A minibinder for a lipocalin-like protein

The target, a lipocalin-like domain-containing protein from Pseudomonadota: MAKTEDLIGSWRMKAWTRTAVATGETTDALGPAPIGYIAYHSCGRMMATVFRGNRLPPGDRPWTVEEKAALFDDMLAYVASYRLEGDRVIHEVDGSWNPKWQGALERPFTLAGERLVISGAPGTDPATGEEVIYRMEFTKD

The starting binder, 64 residues long: MDILRAMSDPDQYRLLFKLRAFLREHPDSPEYDRTRERLDELADVMDAEGLSSADYADFMFSHL

In silico complex, binder last:
Amino acid sequence: MAKTEDLIGSWRMKAWTRTAVATGETTDALGPAPIGYIAYHSCGRMMATVFRGNRLPPGDRPWTVEEKAALFDDMLAYVASYRLEGDRVIHEVDGSWNPKWQGALERPFTLAGERLVISGAPGTDPATGEEVIYRMEFTKD
Amino acid sequence: MDILRAMSDPDQYRLLFKLRAFLREHPDSPEYDRTRERLDELADVMDAEGLSSADYADFMFSHL
């Protein structure tokens, strides 16, 4: 059974994947080699950031609206307080790069030593119609 | 433009991702400026239909 003290620390992302339920096919959620960290602090606050691994400046400035939209879509960043509820960690969002992210985010997780896995609920992918499950894997930094 | 409007929502998302990938992977391509224009045109069509790449990103991140 995981305790809050087991989460405290900095966790480096090793993988962010999606798996199609019907086929078991697993691919990268945000391209290969994403860069990200999740940090849980003893004060009760957490931070999460993830970026596409090859996130480069588009062409010459000034950037277009669509180039900025692509950059916005290639990352996440938020700050929250957190608490455990059984096998879930609850993130109460204080602020986020995307203002639609507000309130409580429930994250099923498993924790084994220095390995943290957070998985999402299944959902229907609007681009493919497939039922998919996302999974983020971290190691303690 | 009429070809883009005839595409289904999933096909519009997939084309958007393809055009974005091309721009990211081929910054020196002679097709770069034309691809930027195609991306802008597709984005205008999607916006007029109420379809947003931000909604796709929200789907992906909300299910993490």
């Amino acid at each position: 059974m995981a305790k809050t003290e087991d989460l405290i620390g900095s966790w480096r992302m090793k993988a962010w994947t999606r798996t199609a339920v019907a086929t078991g096919e697993t691919t990268d959620a945000l391209g290969p080699a994403p860069i990200g960290y999740i940090a849980y602090h003893s004060c009760g606050r957490m931070m999460a950031t993830v970026f596409r691994g090859n996130r480069l400046p588009p062409g010459d400035r000034p950037w277009t609206v669509e180039e900025k939209a692509a950059l916005f879509d290639d990352m996440l960043a938020y700050v929250a307080s957190y608490r455990l509820e059984g096998d879930r960690v609850i993130h109460e969002v204080d602020g986020s790069w995307n203002p639609k992210w507000q309130g409580a985010l429930e994250r099923p997780f498993t924790l084994a030593g220095e390995r943290l896995v957070i998985s999402g609920a299944p959902g229907t992918d609007p681009a493919t119609g497939e039922e998919v499950i996302y999974r983020m894997e971290f190691t303690k930094d | 433009m009429d070809i883009l409007r005839a595409m289904s929502d999933p096909d519009q998302y997939r084309l958007l991702f393809k055009l974005r990938a091309f721009l990211r992977e081929h910054p020196d391509s002679p097709e770069y400026d034309r691809t930027r224009e195609r991306l802008d045109e597709l984005a205008d069509v999607m916006d007029a239909e109420g379809l947003s790449s931000a909604d796709y990103a929200d789907f992906m991140f909300s299910h993490l």

The site combines a largely acidic helical stretch of the target (E66 to D74), a hydrophobic patch (W16, M75, L76, W97, W101), and the segment from G123 to A127 with nearby Y134. The binder's first two helices meet the acidic stretch, while its third runs across all three regions. All structures and binding effects here are computed, and none has been tested experimentally. Mutations always refer to the binder, and the starting design serves as the first lead.

1. The first variant combines Y32L, D58E, F59N and F61L. Y32 only grazes the target, D58 bonds to target N98 and K100, F59 lies against target G123 to P126, V132 and Y134, and F61 fills the hydrophobic patch. Following these mutations, the complex is predicted to be far less stable, with no reliable docking. Losing both aromatic rings is a plausible cause.

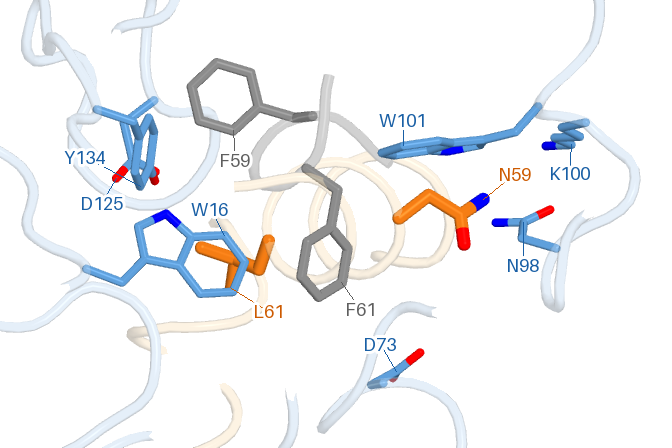
F61L and F59N, overlaid on the earlier pose near target W16, W101 and Y134, with old side chains gray, new ones orange and target residues blue. Dashes in these pictures mark polar contacts in a single prediction; some don't hold up in repeat predictions, and the text doesn't count them.

2. Next come A48E, E49N and A57S. Only A57 has a steady contact, against target D73. This form of the binder is predicted to grip more tightly and becomes the current lead. S57 hydrogen-bonds to D73, while the other two positions stay clear of the target. A small hydroxyl suits a carboxylate neighbor and may explain the gain.

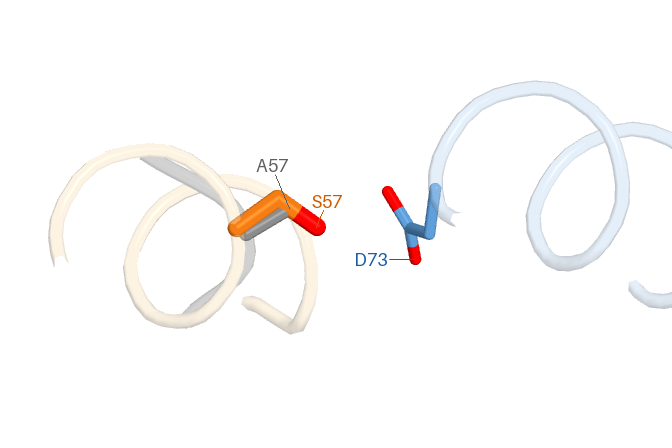
A57S beside target D73.

3. F59T and F61W replace the ring beside target P126 and the ring in the hydrophobic patch. Basically, the pair pushes predicted binding sharply downward, leaving no dependable pose. Threonine may cover too little surface, tryptophan may crowd the patch, or both.

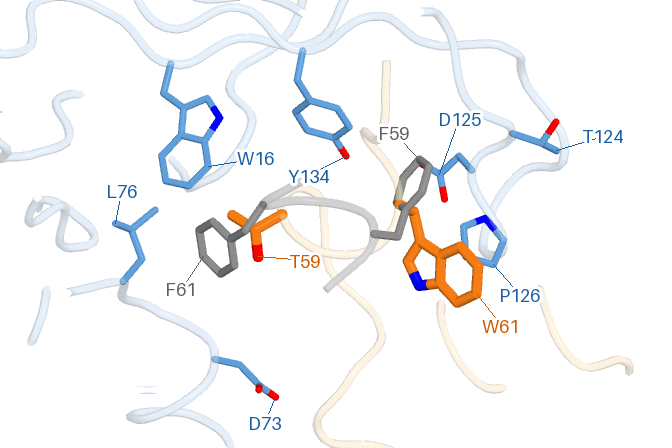
F61W and F59T, overlaid on the earlier pose near target W16, L76, P126 and Y134.

4. This variant carries F17H, Y56I, F59V and H63T. F17 brushes target A127, Y56 hydrogen-bonds to target D125 and rests on P126 and A127, and F59 and H63 both touch target Y134. Grafting these onto the current lead greatly loosens its predicted grip, and its placement becomes uncertain. Three rings give way to short, beta-branched side chains, which probably pack less well and are also less suited to a helix.

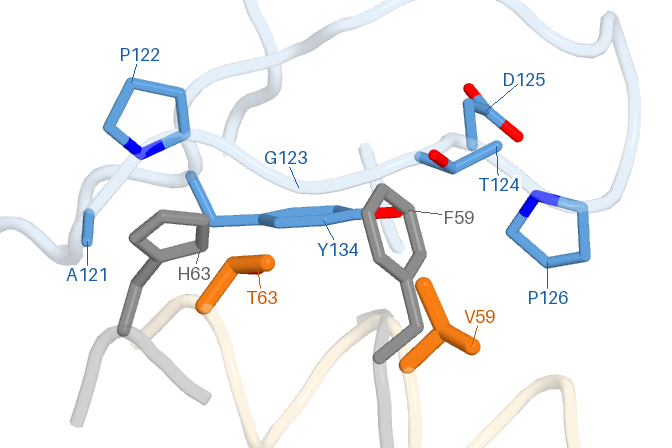
F59V and H63T near target A121 to P126 and Y134.

5. F17Y and D40E alter residues that skim target A127 and E66, respectively, and M60G removes a side chain resting on target Y134. If these mutations are made, binding is likely to be much poorer, and no convincing complex emerges. Glycine is the natural suspect, since it gives up packing and tends to destabilize helices.

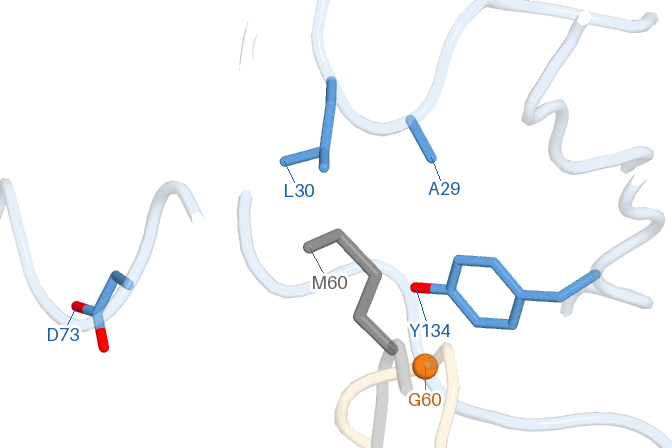
M60G near target A29, L30, D73 and Y134.

6. Here the mutations are A43D, M60F, F61M and L64I. The old residues touch, in order, target E66, Y134, the hydrophobic patch, and R107 with M136. For this set, predicted binding gets much worse, with no settled pose. Aspartate could repel E66, and methionine lacks the flat face of F61, but the effects cannot be separated.

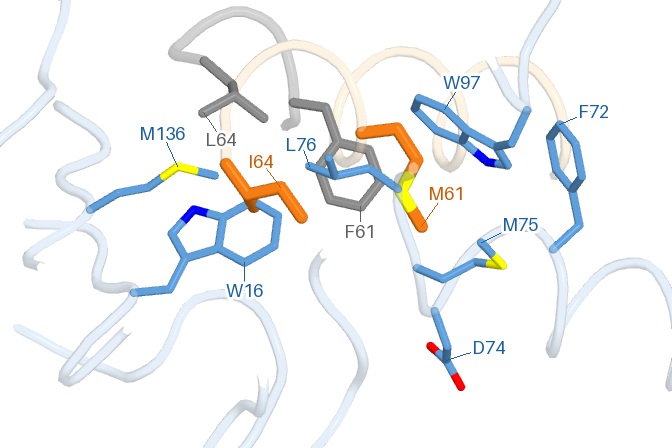
L64I and F61M, overlaid on the earlier pose near target W16, M75, L76, W97 and M136.

7. F59W, M60I and F61H change three consecutive residues, which cover target G123 to P126, Y134 and the hydrophobic patch. Following these mutations, the modeled complex is far less stable and cannot be placed reliably. Polar histidine may suit the greasy patch poorly, though either companion could contribute.

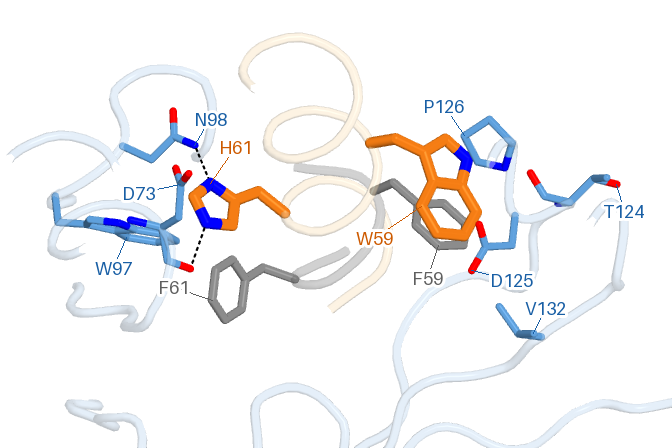
F59W and F61H near target W97, N98, T124 to P126 and V132.

8. P10A changes a residue touching target A127, and F59W enlarges the ring against target G123 to P126 and Y134. The resulting binder is expected to grip more tightly and becomes the current lead. A10 keeps its contact, and W59 covers the same surface plus target V132, although binder Y32 and D33 lose polar contacts. The broader ring may pack better. Evidently W59 alone does not account for variant 7.

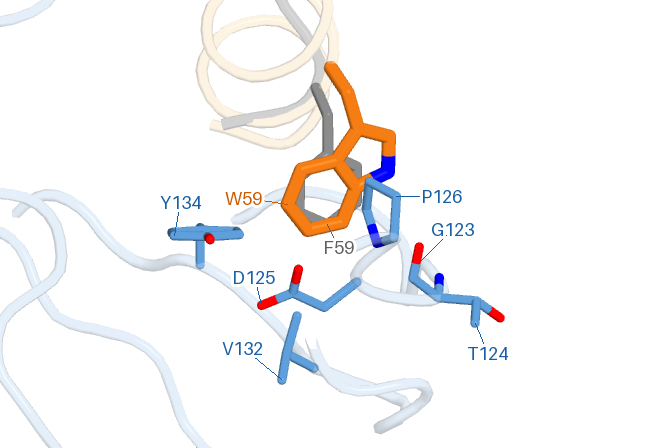
F59W against target G123 to P126, V132 and Y134.

9. D44G changes a residue with no steady target contact, and W59F shrinks the ring lying along target G123 to P126. Basically, these push predicted binding downward, so the current lead stays. F59 touches the same residues as W59, including V132, so the contacts do not explain the drop. A smaller ring or a glycine within the second helix could be responsible.

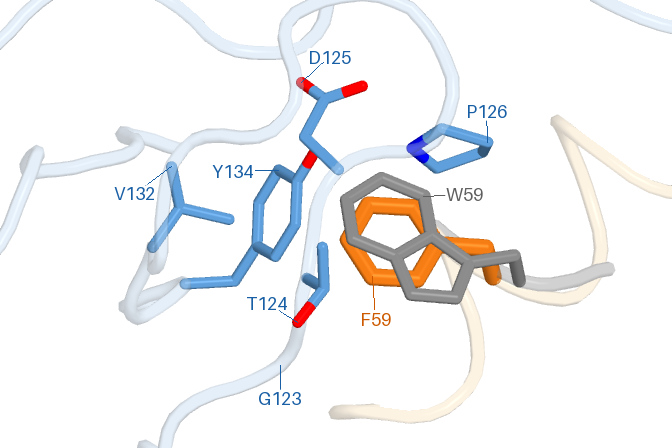
W59F against target G123 to P126, V132 and Y134.

10. This variant joins A10P and Y13F to W59F. A10 touches target A127, Y13 touches target P126 and A127, and W59 lies alongside. Grafting the three onto the current lead loosens its predicted grip. Each keeps its partners, but binder D55 loses its salt bridge to target K100, and binder F61 trades target W16 for L105. The third helix may sit a little differently.

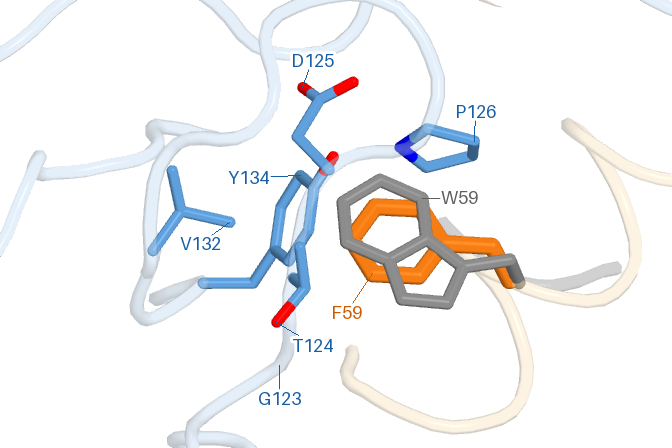
W59F beside target T124, D125, P126 and Y134.

11. A6S, at a position without steady target contact, now accompanies Y13F and W59F, the rings flanking target P126. If these are made, binding is likely to be poorer. Both rings keep their neighbors, but binder D55 and D58 lose their bonds to target K100 and W101. The shared pair of mutations is the likelier cause.

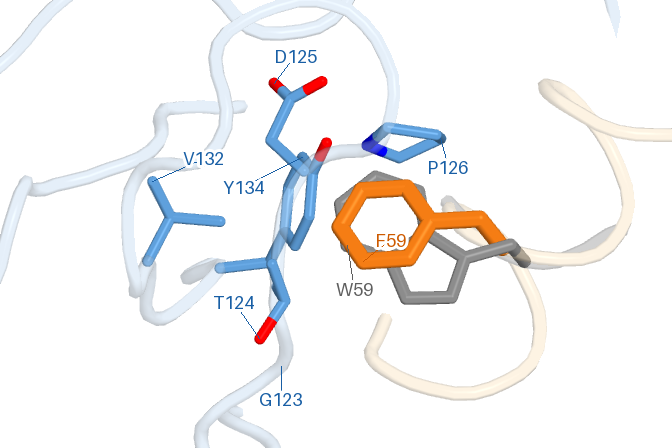
W59F with target G123 to P126, V132 and Y134 around it.

12. S57A removes the hydroxyl bonded to target D73, and W59F again reduces the ring beside target P126. With this pair, predicted binding gets worse. A57 still touches D73 but cannot hydrogen-bond through its side chain, and F59 keeps its partners. W59F is never tested alone, but four declines in different company suggest that tryptophan is preferred.

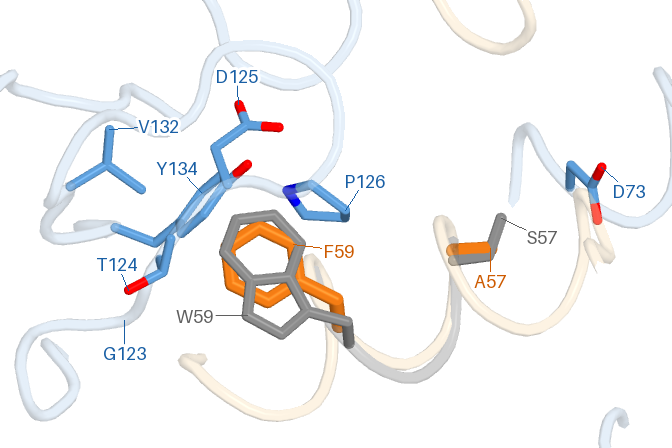
W59F and S57A near target D73, P126 and Y134.

13. Y13V, L16H, S53N and F61W come together. Y13 rests on target P126 and A127, L16 grazes target E66, S53 hydrogen-bonds to target D73, and F61 occupies the hydrophobic patch. Following these mutations, the complex is predicted to be much less stable, without a trustworthy pose. Every replacement of F61 so far accompanies a large loss, suggesting a close fit for phenylalanine, although other mutations are always present.

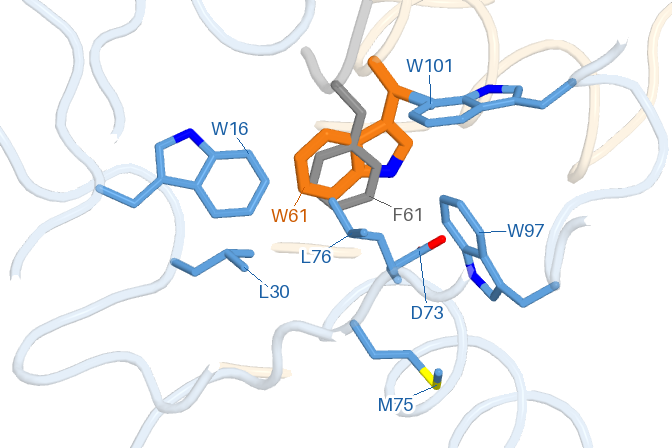
F61W among target W16, M75, L76, W97 and W101.

14. The next set is R24Y, D28G, R34A and L64I. R24 lies against target R52 despite their like charges, D28 and R34 have no steady target contact, and L64 touches target W16, R107 and M136. This form is predicted to grip far less tightly, and its docking is unresolved. The contacts offer no clear explanation; the binder's own fold might be affected.

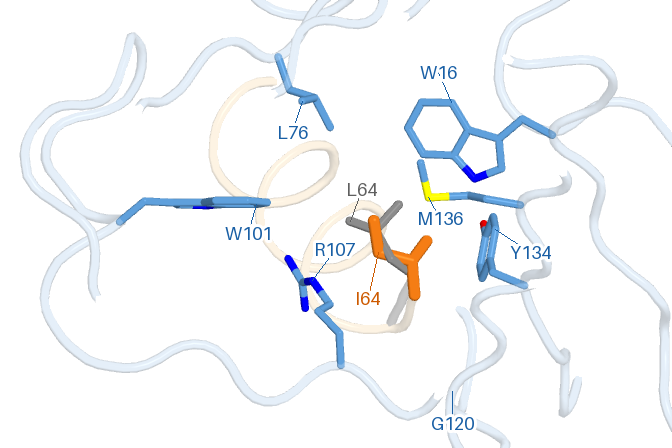
L64I near target W16, R107 and M136.

15. A10V, Y56R and M60A alter the contact with target A127, the ring bonded to target D125, and the side chain against target W16 and Y134. Basically, they push predicted binding steeply downward, and no credible pose remains. Arginine could in principle pair with D125, but giving up both the tyrosine ring and the methionine probably costs too much packing.

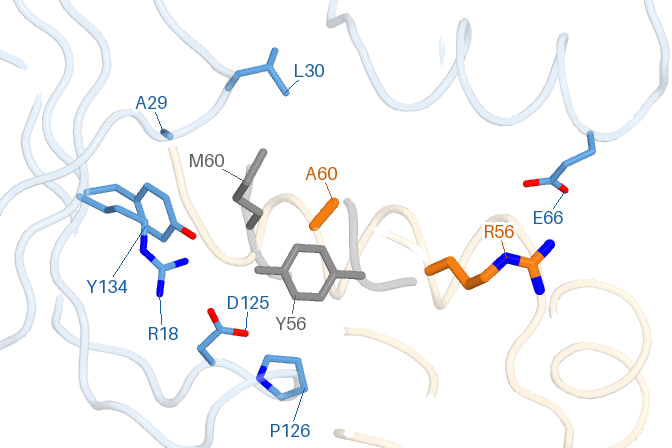
Y56R and M60A, overlaid on the earlier pose near target D125, P126 and Y134.

16. R20V, L39Y and S53N all face the acidic stretch. R20 forms salt bridges with target E66 and D73, L39 rests on E66, and S53 hydrogen-bonds to D73. Grafting them onto the current lead greatly loosens its predicted grip. V20 and Y39 make no steady contact, N53 only brushes D73, and the first helix loses contacts with target P126 and A127. Removing the positive charge plausibly lets the binder shift.

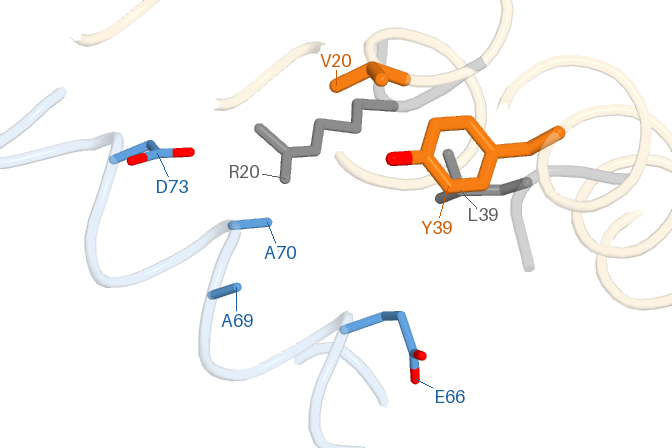
R20V and L39Y near target E66, A69, A70 and D73.

17. This variant carries D11E, Q12K, D40E and L64I. D11 and Q12 have no steady target contact, D40 skims target E66, and L64 touches target W16, R107 and M136. If these mutations are made, binding is likely to be better, and the variant becomes the current lead. I64 keeps the same partners, while E40 hydrogen-bonds to target T64 and lies against E66. Its longer reach may help despite the like charge of target E67. Neither D40E nor L64I is therefore enough by itself to explain the earlier losses.

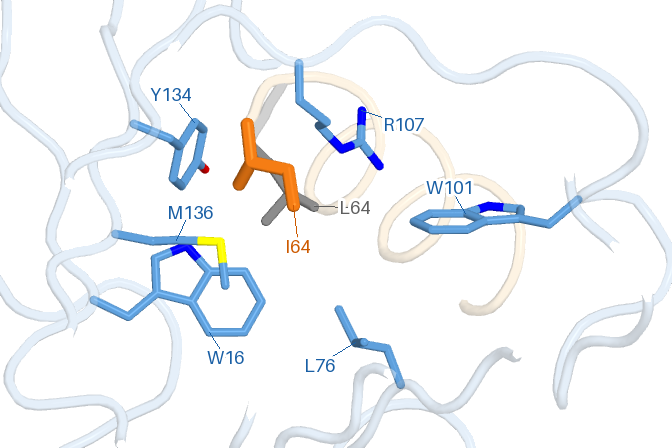
L64I beside target W16, R107, Y134 and M136.

Variant 17 is the best design overall, with a confidently modeled interface and predicted binding far better than the start. It carries P10A, D11E, Q12K, D40E, A48E, E49N, A57S, F59W and L64I.

Its sequence: MDILRAMSDAEKYRLLFKLRAFLREHPDSPEYDRTRERLEELADVMDENGLSSADYSDWMFSHI

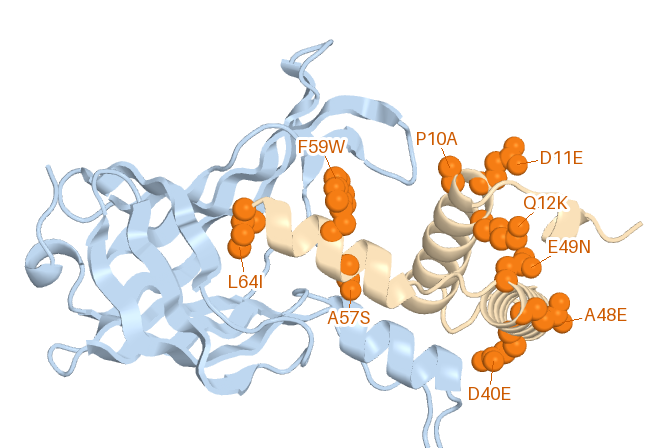
The final complex, with the target pale blue, the binder pale orange and the side chains that differ from the start as orange spheres.

For this target, the predictions favor an interface carried by the binder's third helix. They favor phenylalanine at 61 in the hydrophobic patch and a broad aromatic at 59, preferably tryptophan, which in the final model also hydrogen-bonds to the backbone of target T124. Tyrosine at 56 and methionine at 60 cover target D125 to A127 and Y134, and either leucine or isoleucine fits at 64.

Along the acidic stretch, they favor arginine at 20, serines at 53 and 57 bonding to target D73, and possibly glutamate at 40 reaching target T64. They disfavor replacing F61, putting small side chains at 59 or 60, removing the ring at 56 or the charge at 20, and introducing glycine into helices. Because every variant combines mutations, each of these preferences remains an inference.